# Mutating a minibinder against a bacterial four-helix bundle protein

The target, a bacterial four-helix bundle protein: MSGFKRFEDIQAWQLGRELTRRVYEVTREGAFSRDFGLRDQIQRAAVSITSNIAEGFERRSPAEFARFLLIARGSSGEVRSQLYAALDLGYIDRETFDELSRLASRISGATGALAHHNRNRTGRVSEDESDLYLVPGTPYPTTE

The starting 66-residue minibinder: SRDEEEMRFLYRMFRRARRTRDDEDINFIQGKIQFMLMDAERDGNPALARAVRDLRDRFNREFLGR

The site centers on a helical stretch of the target from R102 to R121, where small residues (G109, A110, G112, A113) lie between arginines and histidines. The target's G3, F4 and R73 border it. The binder engaged this surface mainly through its second helix.

All structures and binding effects here are computed estimates, and only experiments could confirm them. Each round mutated the parent, the best design up to that point.

## Round 1: R2->S/F35->I

Binder R2, in helix 1, had no stable contact, while F35, in helix 2, lay against target F4, A113, L114 and H117. The pair strongly underperformed in silico and was dropped. No reliable binding mode emerged. Branched isoleucine may fit this hydrophobic patch poorly, but neither mutation was tested alone.

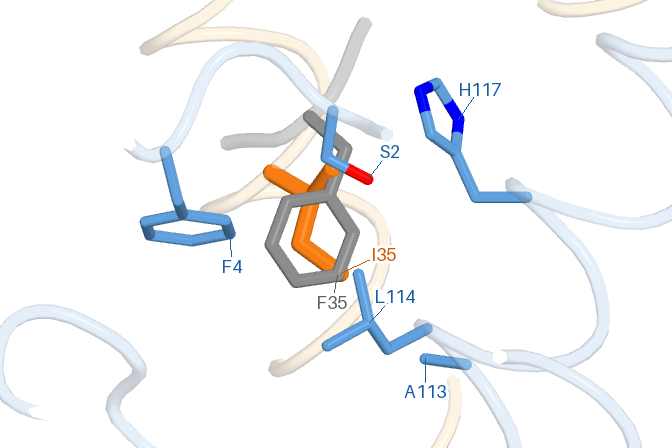
F35->I near target F4, A113, L114 and H117, with the old side chain gray, the new one orange and target residues blue. In every panel, a dashed line is a polar contact in that particular model; the discussion ignores those that don't recur across predictions.

## Round 2: R2->Y/F9->Y

R2 was replaced together with F9, a helix 1 residue touching target H116 and V135. The combination was predicted to be very harmful and was discarded. The binder could not be placed with confidence, leaving the cause unclear.

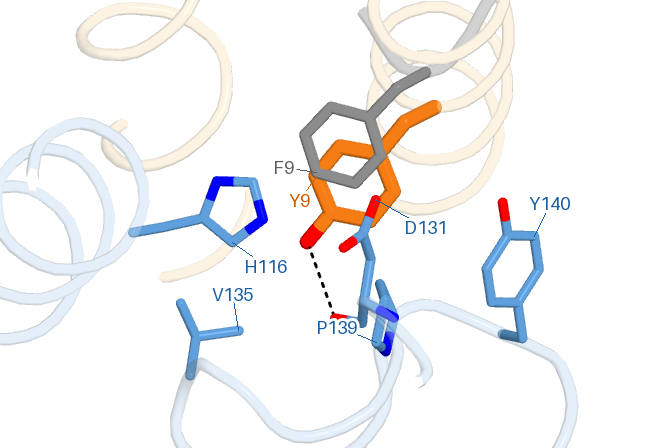
F9->Y near target H116 and V135.

## Round 3: F9->R/Q34->M

This round changed F9, with its H116 and V135 contacts, and helix 2's Q34, which grazed target F4. The result was computed to be highly unfavorable, and the parent stayed. No dependable complex was modelled. Both replacements of F9 were more polar, which may matter, although each had a companion mutation.

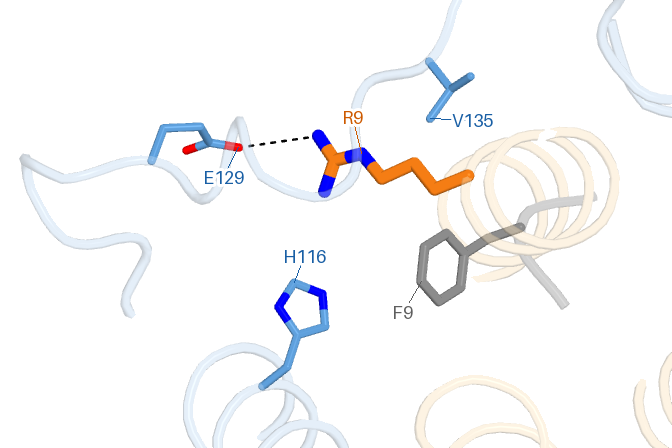
F9->R near target H116, E129 and V135.

## Round 4: R16->L/F28->Y

Binder R16, in helix 1, hydrogen-bonded to the backbone of target P136. F28, in helix 2, covered target G109, G112, A113, H116, V135 and P136. The variant underperformed badly in silico and was set aside. Its placement was uncertain; either losing the hydrogen bond or burying a hydroxyl could have been responsible.

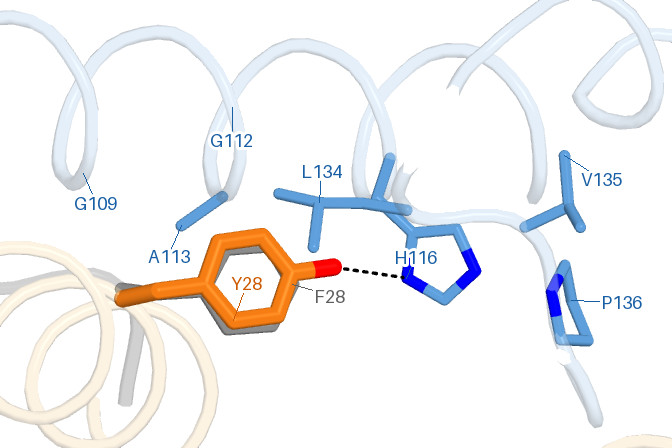
F28->Y near target G109, G112, A113 and H116.

## Round 5: M13->R/N27->D

M13, in helix 1, touched target V135, and N27, in helix 2, rested on target R106 and G109. The pair was predicted to be helpful and became the parent. D27 added a salt bridge to R106, while R13 only brushed target E129. The binder shifted, taking F9 off V135 and F28 off V135 and P136. The gain could reflect either mutation or the repositioning.

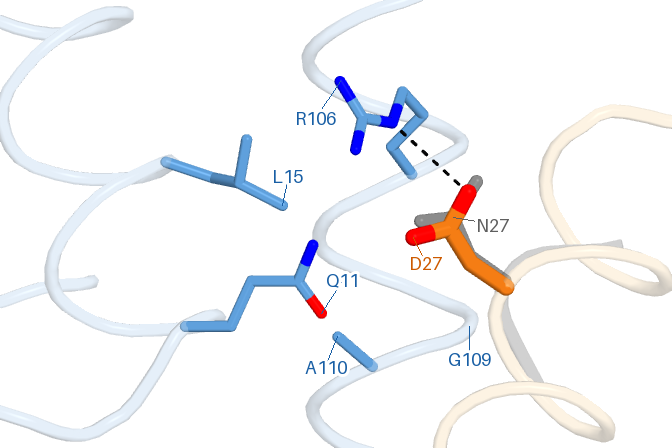
N27->D near target R106, G109 and A110.

## Round 6: D27->A

The newly introduced D27 contacted target G109 and formed the salt bridge with R106. Alanine outperformed it by a wide margin in silico and was carried forward. A27 touched both residues without the bridge, and binder M36 gained contact with target H117. A small, helix-favoring side chain probably suits this close approach, where stripping water from a carboxylate may cost more than a salt bridge repays.

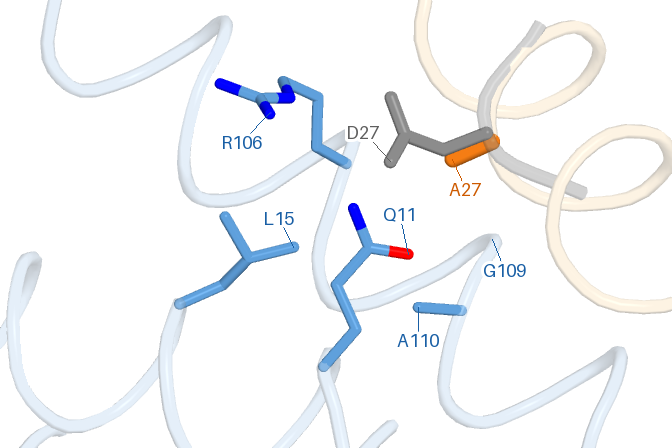
D27->A near target R106, G109 and A110.

## Round 7: D23->P/K32->Y

In helix 2, D23 touched target R102, while K32 lay along target A113 and H116 and hydrogen-bonded to H116 and H117. The changes were computed to be strongly unfavorable and were rejected. P23 still touched R102, but Y32 traded the histidine hydrogen bonds for one to target N120. The binder moved, separating F28 from H116 and M36 from H117.

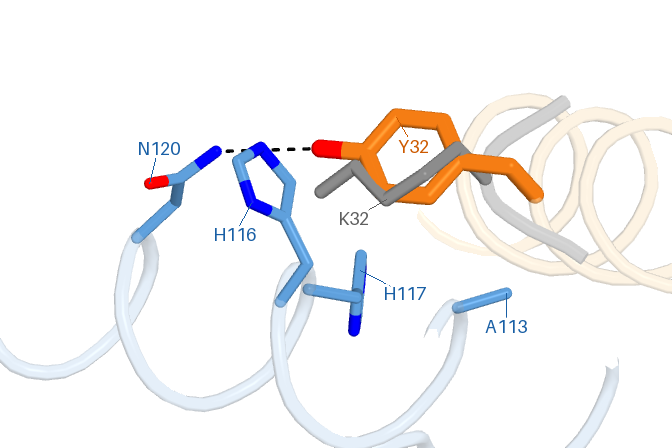
K32->Y near target A113, H116, H117 and N120.

## Round 8: K32->Y

Here K32, the partner of target H116 and H117, was changed alone. The mutation was predicted to be very harmful and was not kept. The same shift and losses appeared, although binder R2 gained a hydrogen bond to the target N120 backbone. Tyrosine alone thus sufficed for a large drop, probably because its rigid ring could not reproduce lysine's bonds to the histidines.

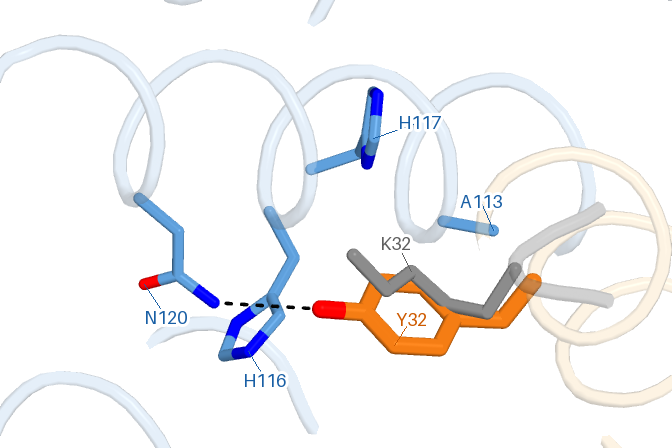
The single mutation K32->Y near target H116, H117 and N120.

## Round 9: F28->S

The parent's F28 spanned target G109, G112, A113 and H116. Serine underperformed severely in silico, so phenylalanine stayed. S28 reached only G109. In the shifted complex, binder Q30 hydrogen-bonded to target Q11, but F9 left H116 and K32 lost its histidine bonds. Glycines leave a shallow hollow on a helix, and the ring probably filled it and steadied the neighboring contacts.

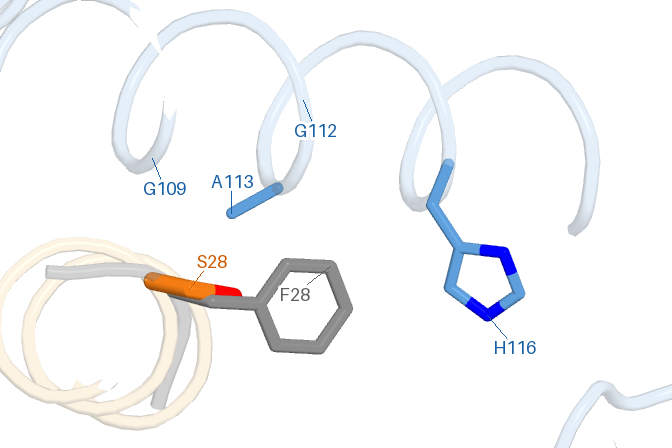
F28->S near target G109, G112, A113 and H116.

## Round 10: G31->T/F35->L

G31, in helix 2, scarcely reached target A113, while F35 occupied the patch formed by target F4, A113, L114 and H117. This pair was computed to be favorable and became the parent. T31 met A110 and A113, and L35 retained F4, L114 and H117. The binder shifted, and R2 hydrogen-bonded to the N120 backbone. Threonine plausibly filled a gap while leucine allowed a closer fit, though their contributions were not separated.

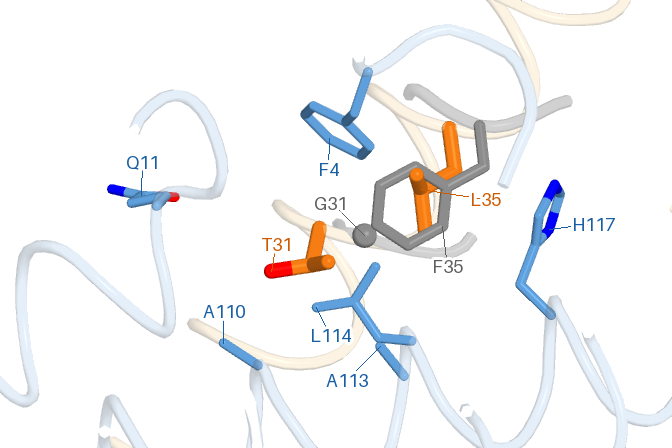
G31->T/F35->L near target F4, A110, A113, L114 and H117.

## Round 11: R42->V

Binder R42, in helix 2, sat near the like-charged target R121. Valine was predicted to be harmless but no improvement, and the parent was retained. V42 made no lasting contact. Any repulsion had probably been weak, perhaps screened by water.

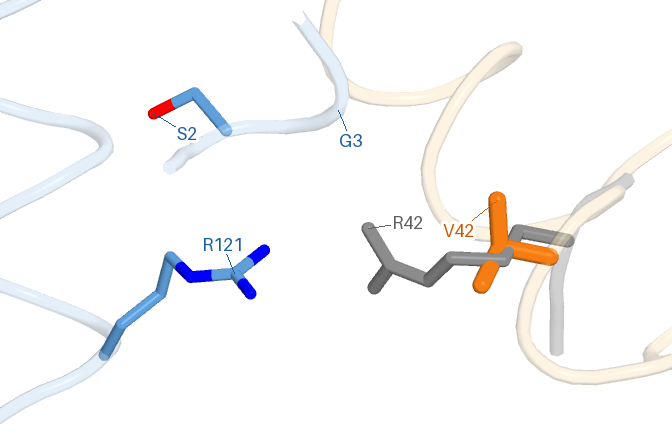
R42->V near target S2, G3 and R121.

## Round 12: D23->N/M36->F

Binder D23 touched target R102, and M36, in helix 2, touched target H117. The variant underperformed in silico and was dropped. N23 kept its contact, whereas F36 hardly reached H117. Losing a negative charge near R102, or methionine's flexible fit, could explain the decline.

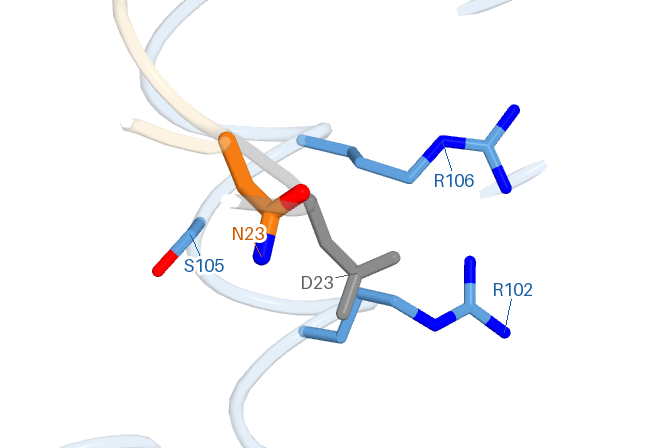
D23->N near target R102, S105 and R106.

## Round 13: F28->D/L35->H

Binder F28 covered the target's G109 hollow, and L35 met target F4, L114 and H117. Replacing both was computed to be highly unfavorable, and the parent stood. No trustworthy binding mode was found, plausibly because polar groups now faced two largely nonpolar patches.

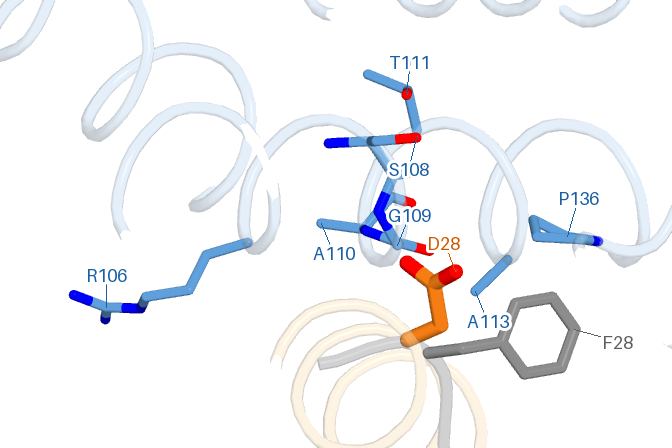
F28->D near target G109, A110 and A113, with the variant laid onto the parent's pose.

## Round 14: A27->Q/M36->P

Binder A27 sat against target R106 and G109, and M36 against H117. These mutations were predicted to be very harmful and were discarded. Q27 hydrogen-bonded to target Q11 and R106, but P36 nearly lost H117. As the binder shifted, K32 lay closer against the histidines, F28 left H116, and M38 left target F4. Glutamine may have crowded the interface, or proline distorted the helix.

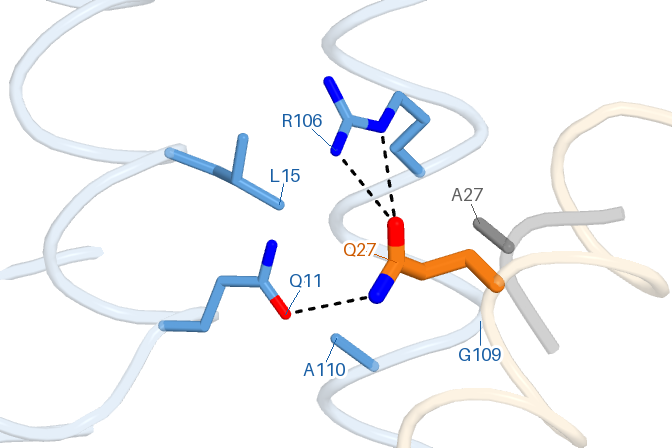
A27->Q near target Q11, R106, G109 and A110.

## Round 15: R13->Q/R16->K

Neither of these helix 1 arginines had a persistent target contact in the parent. The pair was computed to be neutral and was not adopted. Q13 and K16 were equally disengaged, consistent with both positions now lying outside the interface.

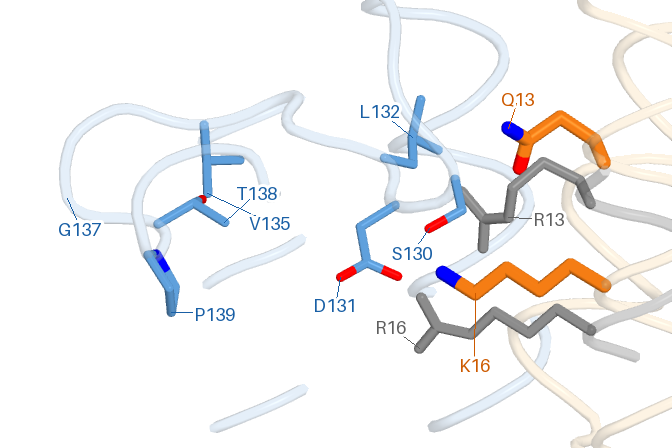
R13->Q/R16->K with target D131, V135 and P139.

## Round 16: E24->M

Binder E24, in helix 2, formed a salt bridge with target R73, touched S105 and hydrogen-bonded to S108. Methionine was computed to be unfavorable, so glutamate remained. M24 merely touched S108, suggesting that nonpolar contact could not replace the carboxylate's interactions.

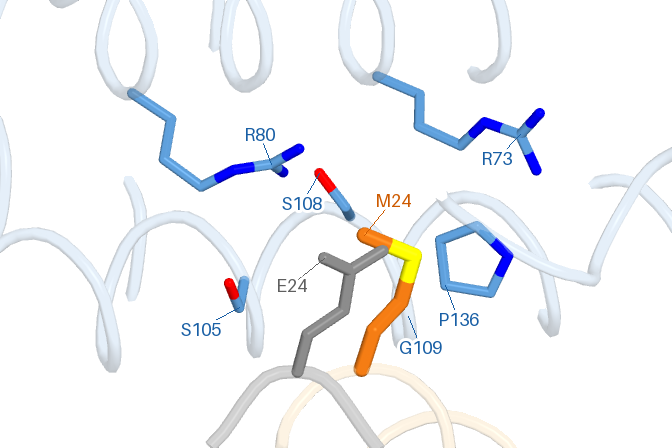
E24->M near target R73, S105 and S108.

## Round 17: E24->R/K32->I

E24 was paired with target R73 and S108, and K32 with target H116 and H117. The double mutant underperformed in silico and was rejected. R24 approached the positive target R80, while I32 touched the histidines without hydrogen-bonding. The binder shifted and M36 lost H117. Repulsion and the missing polar bonds may both have contributed.

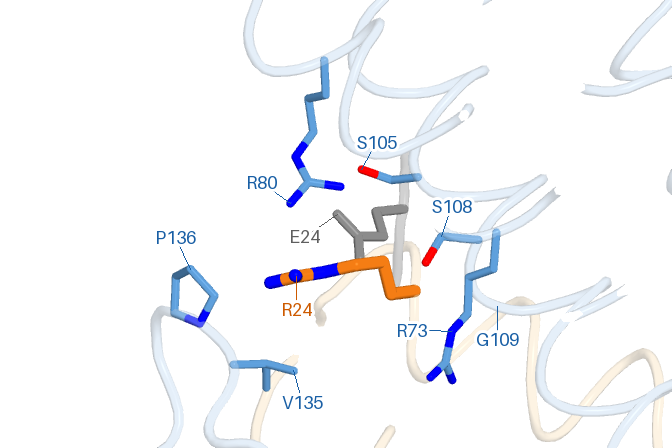
E24->R near target R73, R80, S105 and S108.

## Round 18: F28->L/M36->Q

Binder F28 stretched from target G109 to H116, and M36 met H117. The pair was predicted to be strongly harmful and was not kept. L28 reached only G109 and A113, Q36 just grazed H117, and R2 lost its bond to N120. Leucine probably covered too little of the hollow, though glutamine may share the blame.

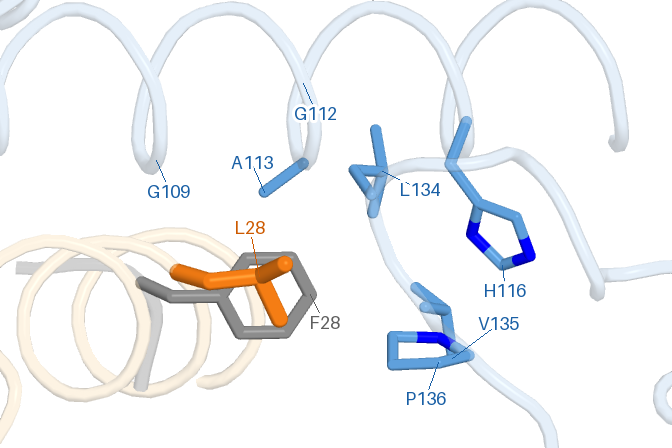
F28->L near target G109, G112, A113 and H116.

## What the target wants from a binder

The best design came from round 10 and carried M13->R/N27->A/G31->T/F35->L. It far outperformed the start in silico, with a confidently modelled interface.

Its sequence: SRDEEEMRFLYRRFRRARRTRDDEDIAFIQTKIQLMLMDAERDGNPALARAVRDLRDRFNREFLGR

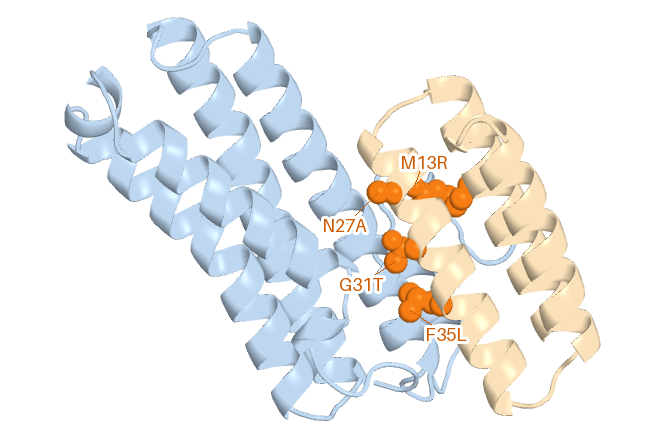
The final complex, with the target pale blue, the binder pale orange and side chains that differ from the start as orange spheres.

The predictions favor a helix with a close-fitting nonpolar center: small alanine at binder position 27 against target R106 and G109, and phenylalanine at 28 across G109, G112, A113 and H116. Threonine at 31, against A110 and A113, and leucine at 35, against F4, L114 and H117, were favored as a pair. On the flanks, the predictions favor glutamate at 24 for target R73 and S108, and lysine at 32 for H116 and H117. Binder F9 and M36 seem worth keeping, although neither was changed alone. Positions 13, 16 and 42 appear tolerant in the final arrangement.

The predictions argue against shrinking F28 or making it polar, removing the negative charge at 24, placing tyrosine at 32 and, less certainly, putting proline within helix 2. An added salt bridge or hydrogen bond did not guarantee better predicted binding, and preserving the central fit appeared to matter more.